Antibody Fv design against HupF

The target was the hydrogenase assembly protein HupF. The site covered several of its beta strands and the adjoining loops, a surface mixing hydrophobic and charged side chains.

Target sequence: MCLGIPGRIVEIVDDSFDIAKVEVSGVKRNVSITLVRAEGIAPGDWVLVHVGFAMSKINEQEAMETQKALKLMGDPYTDELAMFHKSQIE

Starting Fv: VH: EVQLVQSGAEVKKPGSSVKVSCKASGGNFLDHFYSWVRQAPGQGLEWMGVIDSFLQQTDYAQKFQGRVTITADESTSTAYMELSSLRSEDTAVYYCARSPQHDFPFVFDYWGQGTLVTVSS VL: NFMLTQPHSVSESPGKTVTISCTRSSGSTGKPYVQWYQQRPGSAPTTVIYRSDKRFSGVPDRFSGSIDSSSNSASLTISGLKTEDEADYYCQSLDPSLMNAVFGGGTKLTVL

Here is the predicted structure of the unmutated complex.
């Protein structure tokens, strides 16, 4: 089962090769958007991200609800999120 | 200088498991994906799976789903691959390879030296 | 079902030019980058070309990569062949439908 994390499209990095930059959990990633291309992808849109790929397009409500659910997961996730914040993004 | 240094060769019996390590240096461990790629004697390269070291997400090639587990330990800057239920056809050199996750997906920039795993009765 | 097909072997004399092809299977979708790796006998692969046409750090400019979208293929071209170029060469790309990396079968380059 693939667990997707919400990410927001920041820019289209390479349109000819289906690469976009997303912001996921406070860090930026380049991902393949081939799977979601037909749904229309633009900066500001939300996607579920799985290891280098955008799996599906989601709306802002779904993204916020998913982020809340991920933050409510147990102590290890909460501790990891706090450490990510402290380690500074790039 | 970027280096990926893998654990030493192993000889295993069918049905057992092997865990190979890949220690990264010369870069920021959390800024990279770590993939495992194997090569059977006289054969080509076969991608097995990947871990996002920051988000701890994993994905595995369908062929290995259920037998492979990839993990990453930031405190030691080490990625691991464990393959269970070994068979003779799992005899191969196992490589780790890294990809900058803030750049382009699955562009492998540096490779480990390889770990020979021999499965024989 | 996504596959990358390479010739099994190629050979050429020192000083000459060789081109190694990498063809995506028909029916594949997307526009994935193609990478090229060199593997000398007994050694780990090393990265030669990334993003289809960019040379990795330290790679001589006699190595070049290109793509031809009309034929679903990528090429590695090595000019001014040297004996140290004798190696196996693998192309690699993404399969978006399976969300994984895929390698070509490899090409053995012999420099005679």
């Amino acid at each position: 089962m693939c667990l997707g994390i919400p990410g927001r499209i920041v820019e289209i990095v390479d349109d000819s090769f289906d690469i976009a930059k997303v912001e996921v959990s406070g860090v930026k990633r380049n991902v393949s958007i081939t799977l979601v291309r037909a749904e229309g992808i633009a900066p500001g849109d939300w996607v579920l991200v799985h290891v280098g790929f955008a799996m599906s397009k989601i709306n802002e409500q779904e993204a916020m609800e998913t982020q809340k659910a991920l933050k409510l997961m147990g102590d290890p996730y909460t501790d990891e999120l706090a450490m990510f914040h402290k380690s500074q993004i790039e | 200088e970027v280096q990926l240094v893998q654990s030493g060769a192993e000889v295993k019996k069918p049905g057992s498991s092997v865990k190979v390590s890949c220690k990264a240096s010369g870069g920021n461990f959390l800024d990279h994906f770590y993939s495992w790629v194997r090569q059977a004697p006289g054969q080509g390269l076969e991608w097995m799976g990947v871990i996002d070291s920051f988000l701890q997400q994993t994905d595995y090639a369908q062929k290995f789903q259920g037998r492979v587990t990839i993990t990453a330990d930031e405190s030691t800057s080490t990625a691991y691959m464990e393959l269970s239920s070994l068979r003779s056809e799992d005899t191969a050199v196992y490589y780790c390879a890294r990809s900058p996750q803030h750049d382009f997906p699955f562009v492998f920039d540096y490779w480990g030296q390889g770990t020979l795993v021999t499965v024989s009765s | 079902n996504f596959m990358l097909t390479q010739p099994h072997s190629v050979s050429e004399s020192p000083g000459k030019t060789v081109t190694i092809s990498c063809t995506r299977s028909s029916g594949s979708t997307g526009k994935p980058y193609v990478q090229w790796y060199q593997q000398r006998p007994g050694s780990a692969p090393t990265t030669v070309i990334y993003r289809s046409d960019k040379r990795f750090s330290g790679v001589p400019d006699r190595f070049s990569g290109s793509i031809d979208s009309s034929s679903n293929s990528a090429s590695l071209t090595i000019s001014g062949l040297k004996t140290e170029d004798e190696a196996d060469y693998y192309c690699q790309s993404l399969d978006p439908s399976l969300m994984n990396a895929v390698f070509g079968g490899g090409t053995k380059l012999t420099v005679l």

All structures were predicted, and every statement about binding was inferred from them rather than measured. Numbering runs sequentially along each chain, not by an antibody scheme. Binder residues are marked heavy or light, and all others belong to the target.

In the starting model, heavy CDR2 lay against Ile5, Val24, Val27, Arg29 and the stretch from Val49 to Val51. Heavy CDR3 reached Ile19, Arg29, Asn30, Gly52 and Phe53. Light CDR1 met Asp14, Phe17 and Ile19, while light CDR3 covered Thr34, Leu35, His50, Phe53 and Met55. Each round mutated the best design so far, called the baseline.

1. Heavy F106I replaced a CDR3 phenylalanine that rested against target Phe53. Predicted binding versus the baseline was weaker. The isoleucine found no lasting contact, the binder shifted, and light Tyr33 lost its hydrogen bond to Asp14. The shorter, branched side chain probably could not replace the ring-to-ring packing.

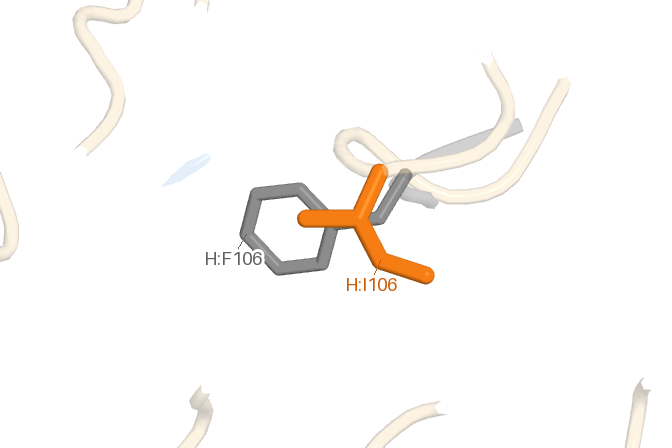
Heavy F106I, with the old binder laid onto the new pose, the old side chain gray and the new one orange; target residues, blue in close-ups, are too distant to appear here. In every panel, a dashed line is a polar contact in that particular model; the description keeps to bonds found in a majority of the models.

2. Heavy L55F changed a CDR2 leucine that sat against target Ile5 and Val24. The variant's predicted binding paralleled the baseline, and the leucine was kept. Phenylalanine touched the same residues, suggesting that this hydrophobic patch had room for a ring but gained nothing from it.

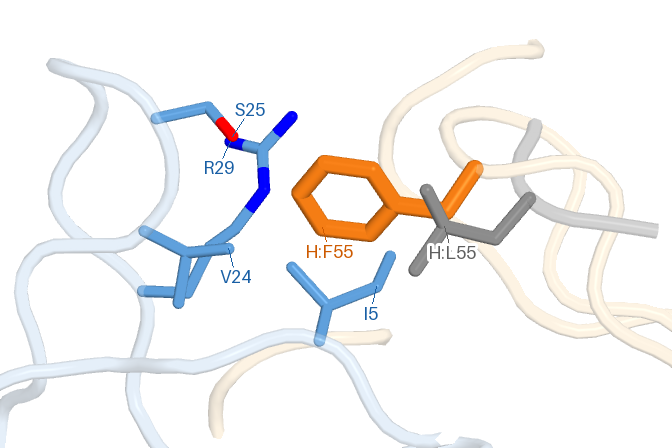
Heavy L55F with target Ile5, Val24, Ser25 and Arg29.

3. Heavy F33H and light Y33P altered both CDR1 loops. The phenylalanine had touched target Val51, while the tyrosine had hydrogen-bonded to Asp14 and lain against Phe17 and Ile19. This binder was a weaker predicted hit than the baseline. The histidine only grazed Arg29, Val51 and Gly52, the proline held no contact, and the binder moved, taking heavy Phe104 off Ile19. Either mutation could have been responsible.

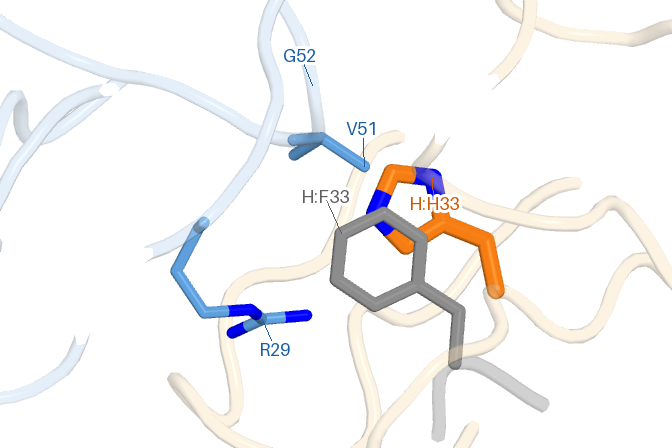
Heavy F33H with target Arg29, Val51 and Gly52.

4. Light M99I replaced a CDR3 methionine lying across target Leu35, His50, Phe53 and Met55. Predicted affinity was neither raised nor lowered, so the methionine stayed. Isoleucine kept Phe53 and Met55 and traded the others for Val51. Elsewhere, some packing was gained and some lost, and the bond from light Tyr33 to Asp14 disappeared. Either hydrophobic side chain seemed to suit this patch.

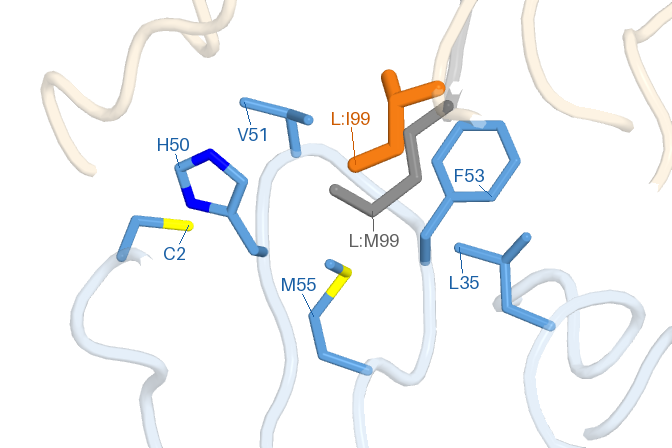
Light M99I with target Cys2, Leu35, His50, Val51, Phe53 and Met55.

5. Light Y33K exchanged the tyrosine that engaged target Asp14, Phe17 and Ile19 for lysine. Modelled binding worsened. Despite its positive charge, the lysine formed no salt bridge with Asp14 and merely brushed Ser16 in a shifted pose. A flexible, charged chain was apparently a poor substitute for a ring that both covered hydrophobic surface and positioned a hydroxyl.

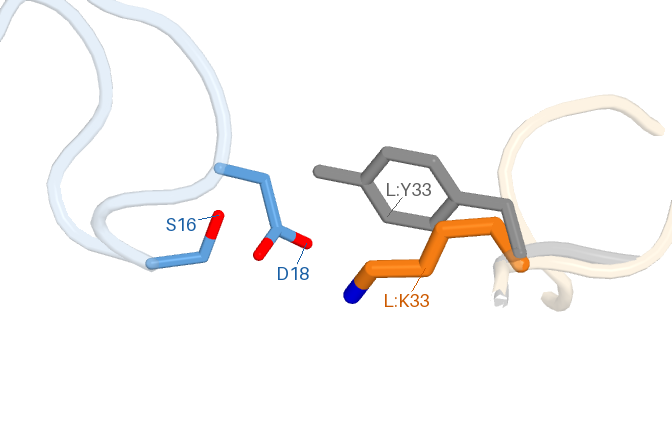
Light Y33K with target Ser16 and Asp18, the old binder laid onto the new pose.

6. Light S52D changed a CDR2 serine in marginal contact with target Phe17. The prediction was a regression from the baseline. The aspartate made no stable contact, light Tyr33 came off Phe17, and light Pro96 came off Thr34. A negative charge may have been unwelcome near a hydrophobic ring flanked by target Asp14 and Asp18.

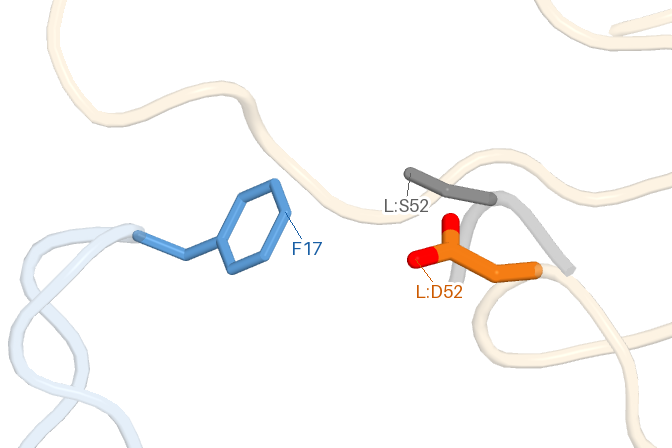
Light S52D with target Phe17.

7. Heavy D52W and heavy H102W put tryptophans into CDR2 and CDR3. The aspartate had formed a salt bridge with target Arg29, and the histidine had skimmed Lys21 and Asn30. Against the baseline, computed binding was far weaker. The binder could not be placed reliably, so its contacts were unknown. The missing charge and the added bulk were both plausible causes, and the round did not separate the mutations.

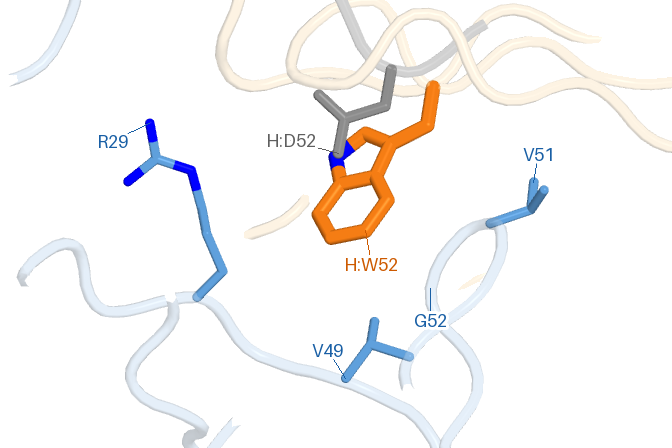
Heavy D52W with target Arg29, Val49, Val51 and Gly52.

8. Heavy D52N swapped the aspartate paired with target Arg29 for a neutral amide of similar size. The variant was predicted to underperform the baseline. Asparagine leaned on Val51 and hydrogen-bonded to its backbone, while Arg29 paired with heavy Asp31 instead. Heavy CDR2 also lost contacts with Ile5 and Val24. The charge seemed to be needed at this particular position, since the substitute salt bridge did not make up the loss.

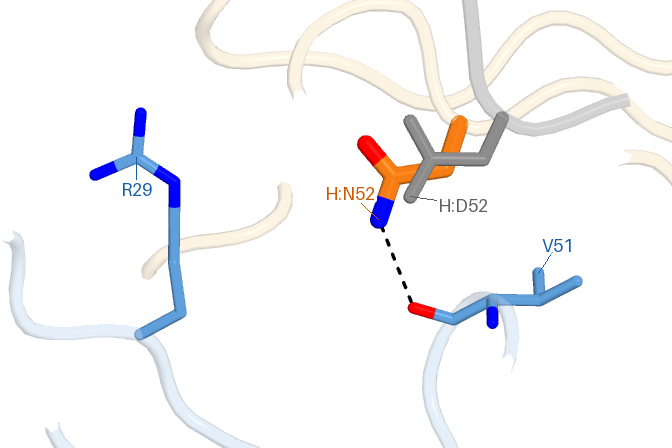
Heavy D52N with target Arg29 and Val51.

9. Heavy D52R reversed the charge of the same salt-bridge partner of target Arg29. The binder was a far weaker predicted hit than the baseline, and no trustworthy pose emerged. A long, positive side chain facing another arginine probably brought both repulsion and crowding.

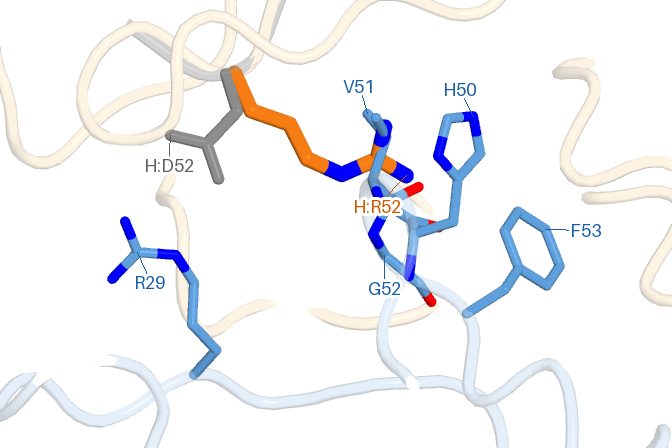
Heavy D52R laid onto the earlier design's pose, with target Arg29, His50, Val51, Gly52 and Phe53.

10. Heavy P105Q came with light R51S. The CDR3 proline had nestled against target Asn30 and Gly52, and the CDR2 arginine had only just reached Asp14. Relative to the baseline, predicted affinity was lowered. The glutamine hydrogen-bonded to the Val51 backbone, the serine had no consistent partner, and heavy Asp59 came off His50. The new bond may not have repaid the loss of proline's rigidity or of a positive charge near Asp14.

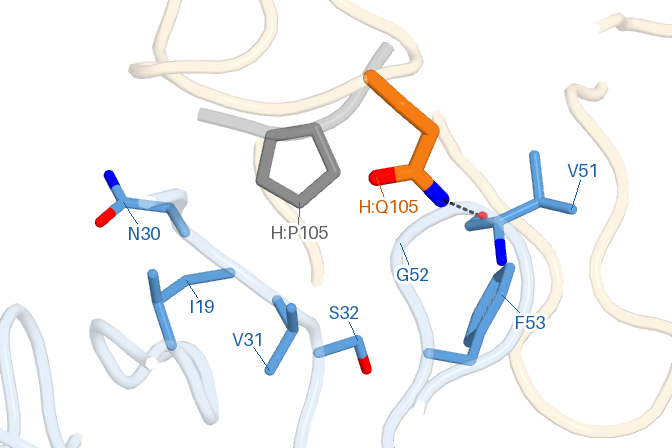
Heavy P105Q with target residues including Asn30, Val51 and Gly52.

11. Heavy F104I came with light P32T. The CDR3 phenylalanine had rested on target Ile19, and the CDR1 proline had grazed Phe17. Modelled binding improved, and both mutations entered the baseline. The isoleucine still met Ile19 and the threonine still only grazed Phe17, so the contacts did not explain the gain, and neither mutation could be credited alone.

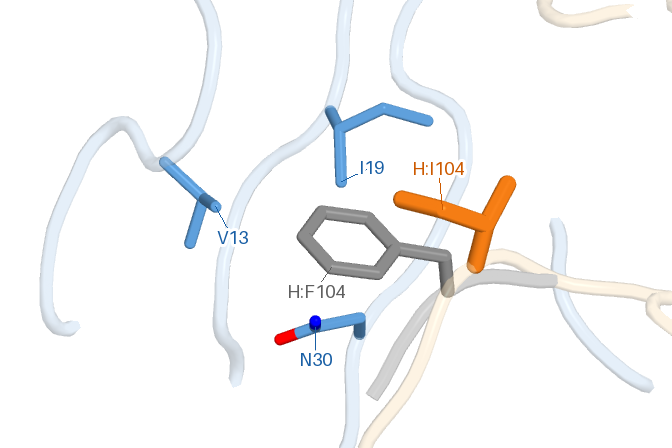
Heavy F104I with target Val13, Ile19 and Asn30.

12. Heavy N28I and light Y33P changed a CDR1 asparagine with no regular target contact and the tyrosine that engaged Asp14, Phe17 and Ile19. The computed result was a regression from the new baseline. The isoleucine stayed clear of the target, and the proline kept only Phe17, although light Arg51 gained a salt bridge with Asp14. Losing the tyrosine was the likelier cause, given round 5, but was not isolated here.

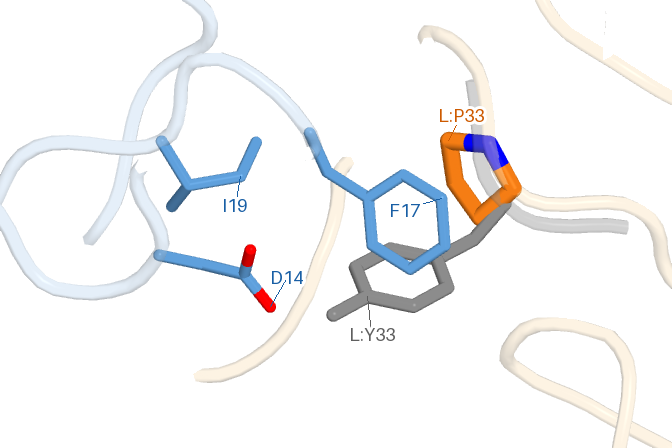
Light Y33P with target Asp14, Phe17 and Ile19.

13. Light P96L replaced a CDR3 proline that touched target Thr34. Predicted binding versus the baseline was weaker. Leucine still reached Thr34, but the binder shifted and lost backbone hydrogen bonds from heavy Thr58 to His50 and from heavy Gln101 to Asn30. The compact, rigid proline may have helped to seat the whole Fv.

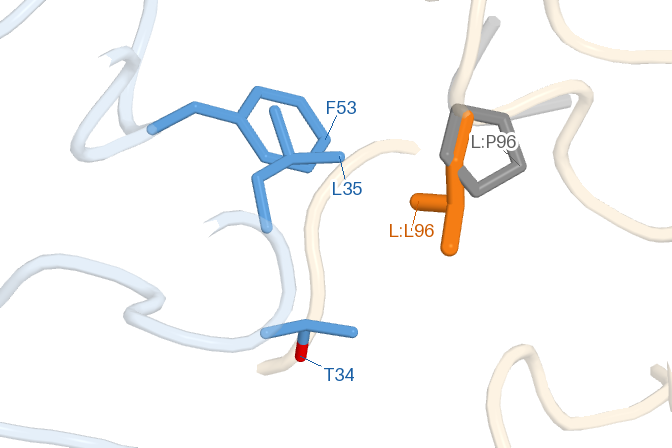
Light P96L with target Thr34, Leu35 and Phe53, the old binder laid onto the new pose.

14. Heavy D52N was repeated on the updated baseline, where the aspartate still paired with target Arg29. The variant's predicted binding fell far short of the baseline. Asparagine again bonded to the Val51 backbone, while heavy Gln57 lost Ile5, heavy Asp59 lost His50, and heavy Gln101 lost its backbone bond with Asn30. No substitute salt bridge appeared this time, which may have contributed to the larger drop.

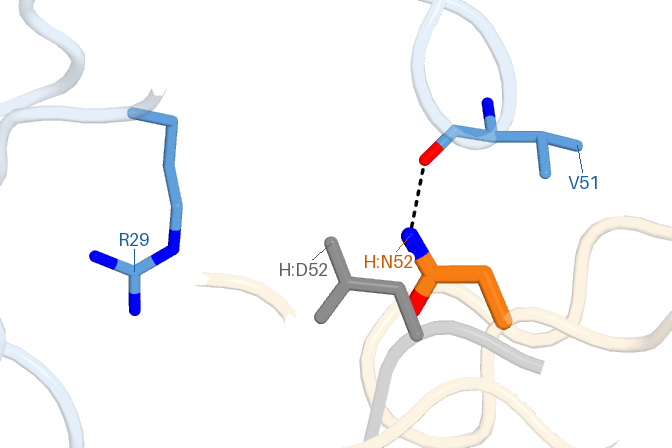
Heavy D52N with target Arg29 and Val51.

15. Light Y33A cut the tyrosine that contacted target Asp14, Phe17 and Ile19 down to a methyl group. This binder was a weaker predicted hit than the baseline. Alanine retained only Phe17, and light Arg51 again paired with Asp14. As a lone mutation, it suggested that this salt bridge could not compensate for the tyrosine's ring and hydroxyl.

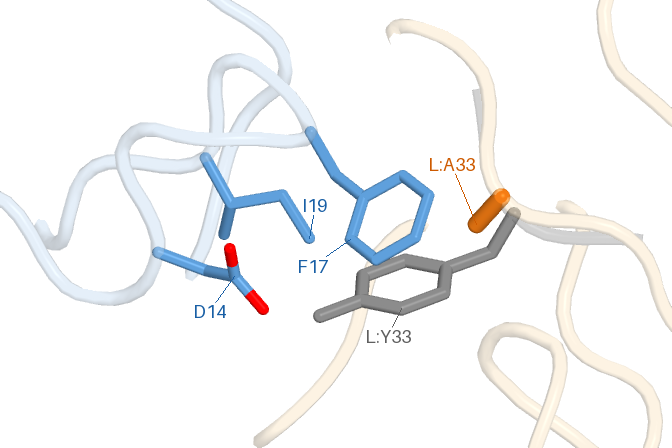
Light Y33A with target Asp14, Phe17 and Ile19.

16. Heavy Q101E changed a CDR3 glutamine that lay against target Arg29, hydrogen-bonded to it, and shared a backbone bond with Asn30. Predicted affinity was raised, and the mutation joined the baseline. The glutamate itself held no persistent contact, but heavy Phe33 and heavy Phe54 closed onto Arg29, and the latter also reached Ser25. Some contacts with Ile5, His50 and Asn30 were lost. Extra negative charge in the vicinity of Arg29, or the repacking around it, may have helped, though no new salt bridge was seen.

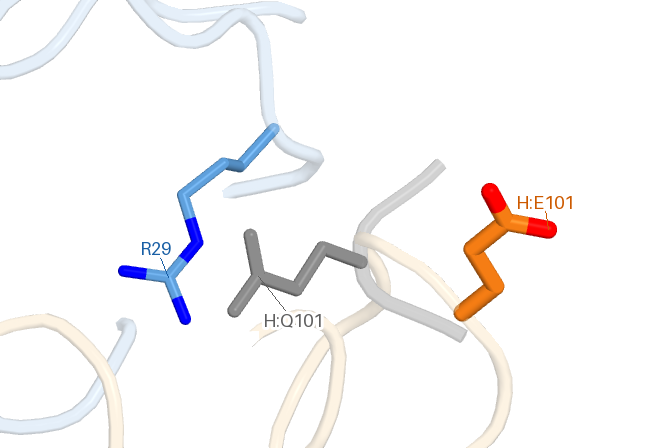
Heavy Q101E with target Arg29.

17. Heavy F54M came with heavy D103Q. The CDR2 phenylalanine had covered target Ser25, Val27 and Arg29, and the CDR3 aspartate had hydrogen-bonded to Asn30. Modelled binding worsened greatly. Methionine kept only Arg29, and glutamine found no stable partner. Heavy Leu55 also left Val24, and heavy His102 left Val27 and Arg29. Both loops seemed to loosen along this stretch, with each mutation's share unknown.

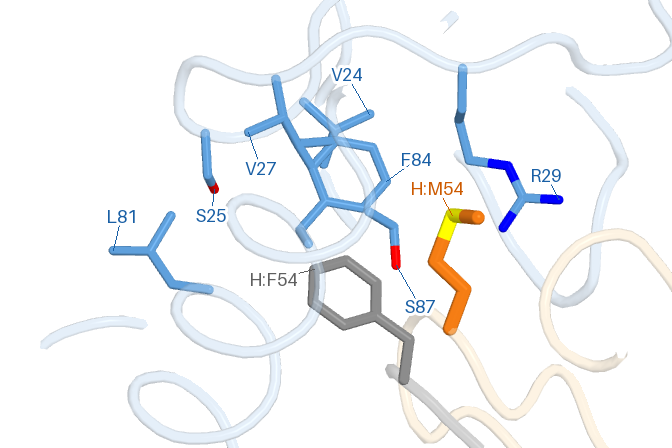
Heavy F54M with target residues including Val24, Ser25, Val27 and Arg29.

18. Heavy H102D replaced a CDR3 histidine that rested on target Val27 and Arg29 and bonded backbone to backbone with Asn30. The prediction was a regression from the baseline. Aspartate kept a backbone hydrogen bond to Asn30 but none of the packing. Heavy Phe54 also came off Arg29, and heavy Asp103 lost its bond to Asn30. The ring's shape apparently mattered more here than another negative charge near the arginine.

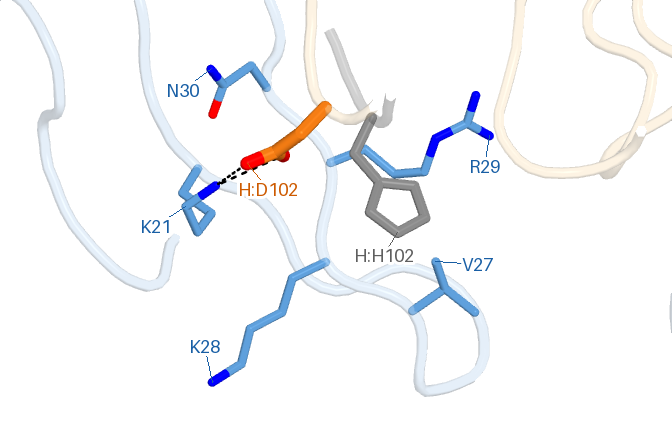
Heavy H102D with target Lys21, Val27, Lys28, Arg29 and Asn30.

The best design overall came from round 16 and carried heavy Q101E, heavy F104I and light P32T. It was predicted to bind far better than the starting Fv, and its interface was modelled with confidence.

Final Fv: VH: EVQLVQSGAEVKKPGSSVKVSCKASGGNFLDHFYSWVRQAPGQGLEWMGVIDSFLQQTDYAQKFQGRVTITADESTSTAYMELSSLRSEDTAVYYCARSPEHDIPFVFDYWGQGTLVTVSS VL: NFMLTQPHSVSESPGKTVTISCTRSSGSTGKTYVQWYQQRPGSAPTTVIYRSDKRFSGVPDRFSGSIDSSSNSASLTISGLKTEDEADYYCQSLDPSLMNAVFGGGTKLTVL

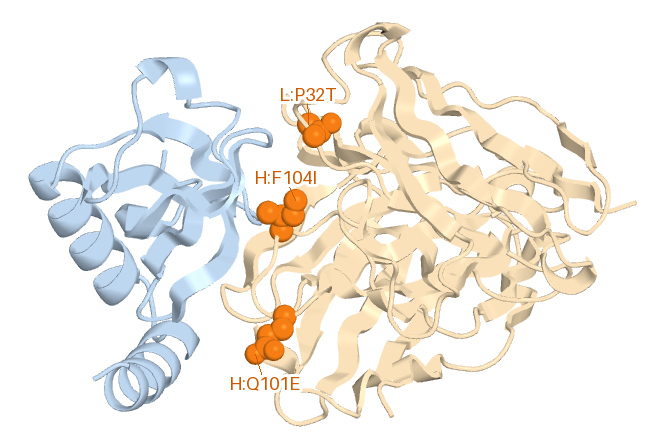
The final complex, with the target pale blue, the binder pale orange and the side chains that differ from the start as orange spheres.

The predictions most clearly favored an aspartate at heavy 52, salt-bridged to target Arg29, and a tyrosine at light 33, bonded to Asp14 and covering Phe17 and Ile19. The best model surrounded Arg29 with the rings of heavy Phe33, heavy Phe54 and heavy His102. Hydrogen bonds tied heavy His102 and heavy Asp103 to Asn30, and heavy Gln57, heavy Thr58 and heavy Asp59 to the stretch from Val49 to Val51.

The predictions also favored an aromatic ring at heavy 106 against Phe53, proline at light 96 by Thr34, and glutamate at heavy 101. Isoleucine at heavy 104, against Ile19, was favored together with threonine at light 32. Heavy 55 and light 99 each tolerated another hydrophobic side chain. The changes to avoid, by these predictions, were neutralizing or reversing the charge at heavy 52, removing the ring at light 33 or heavy 106, and placing aspartate at light 52 or heavy 102.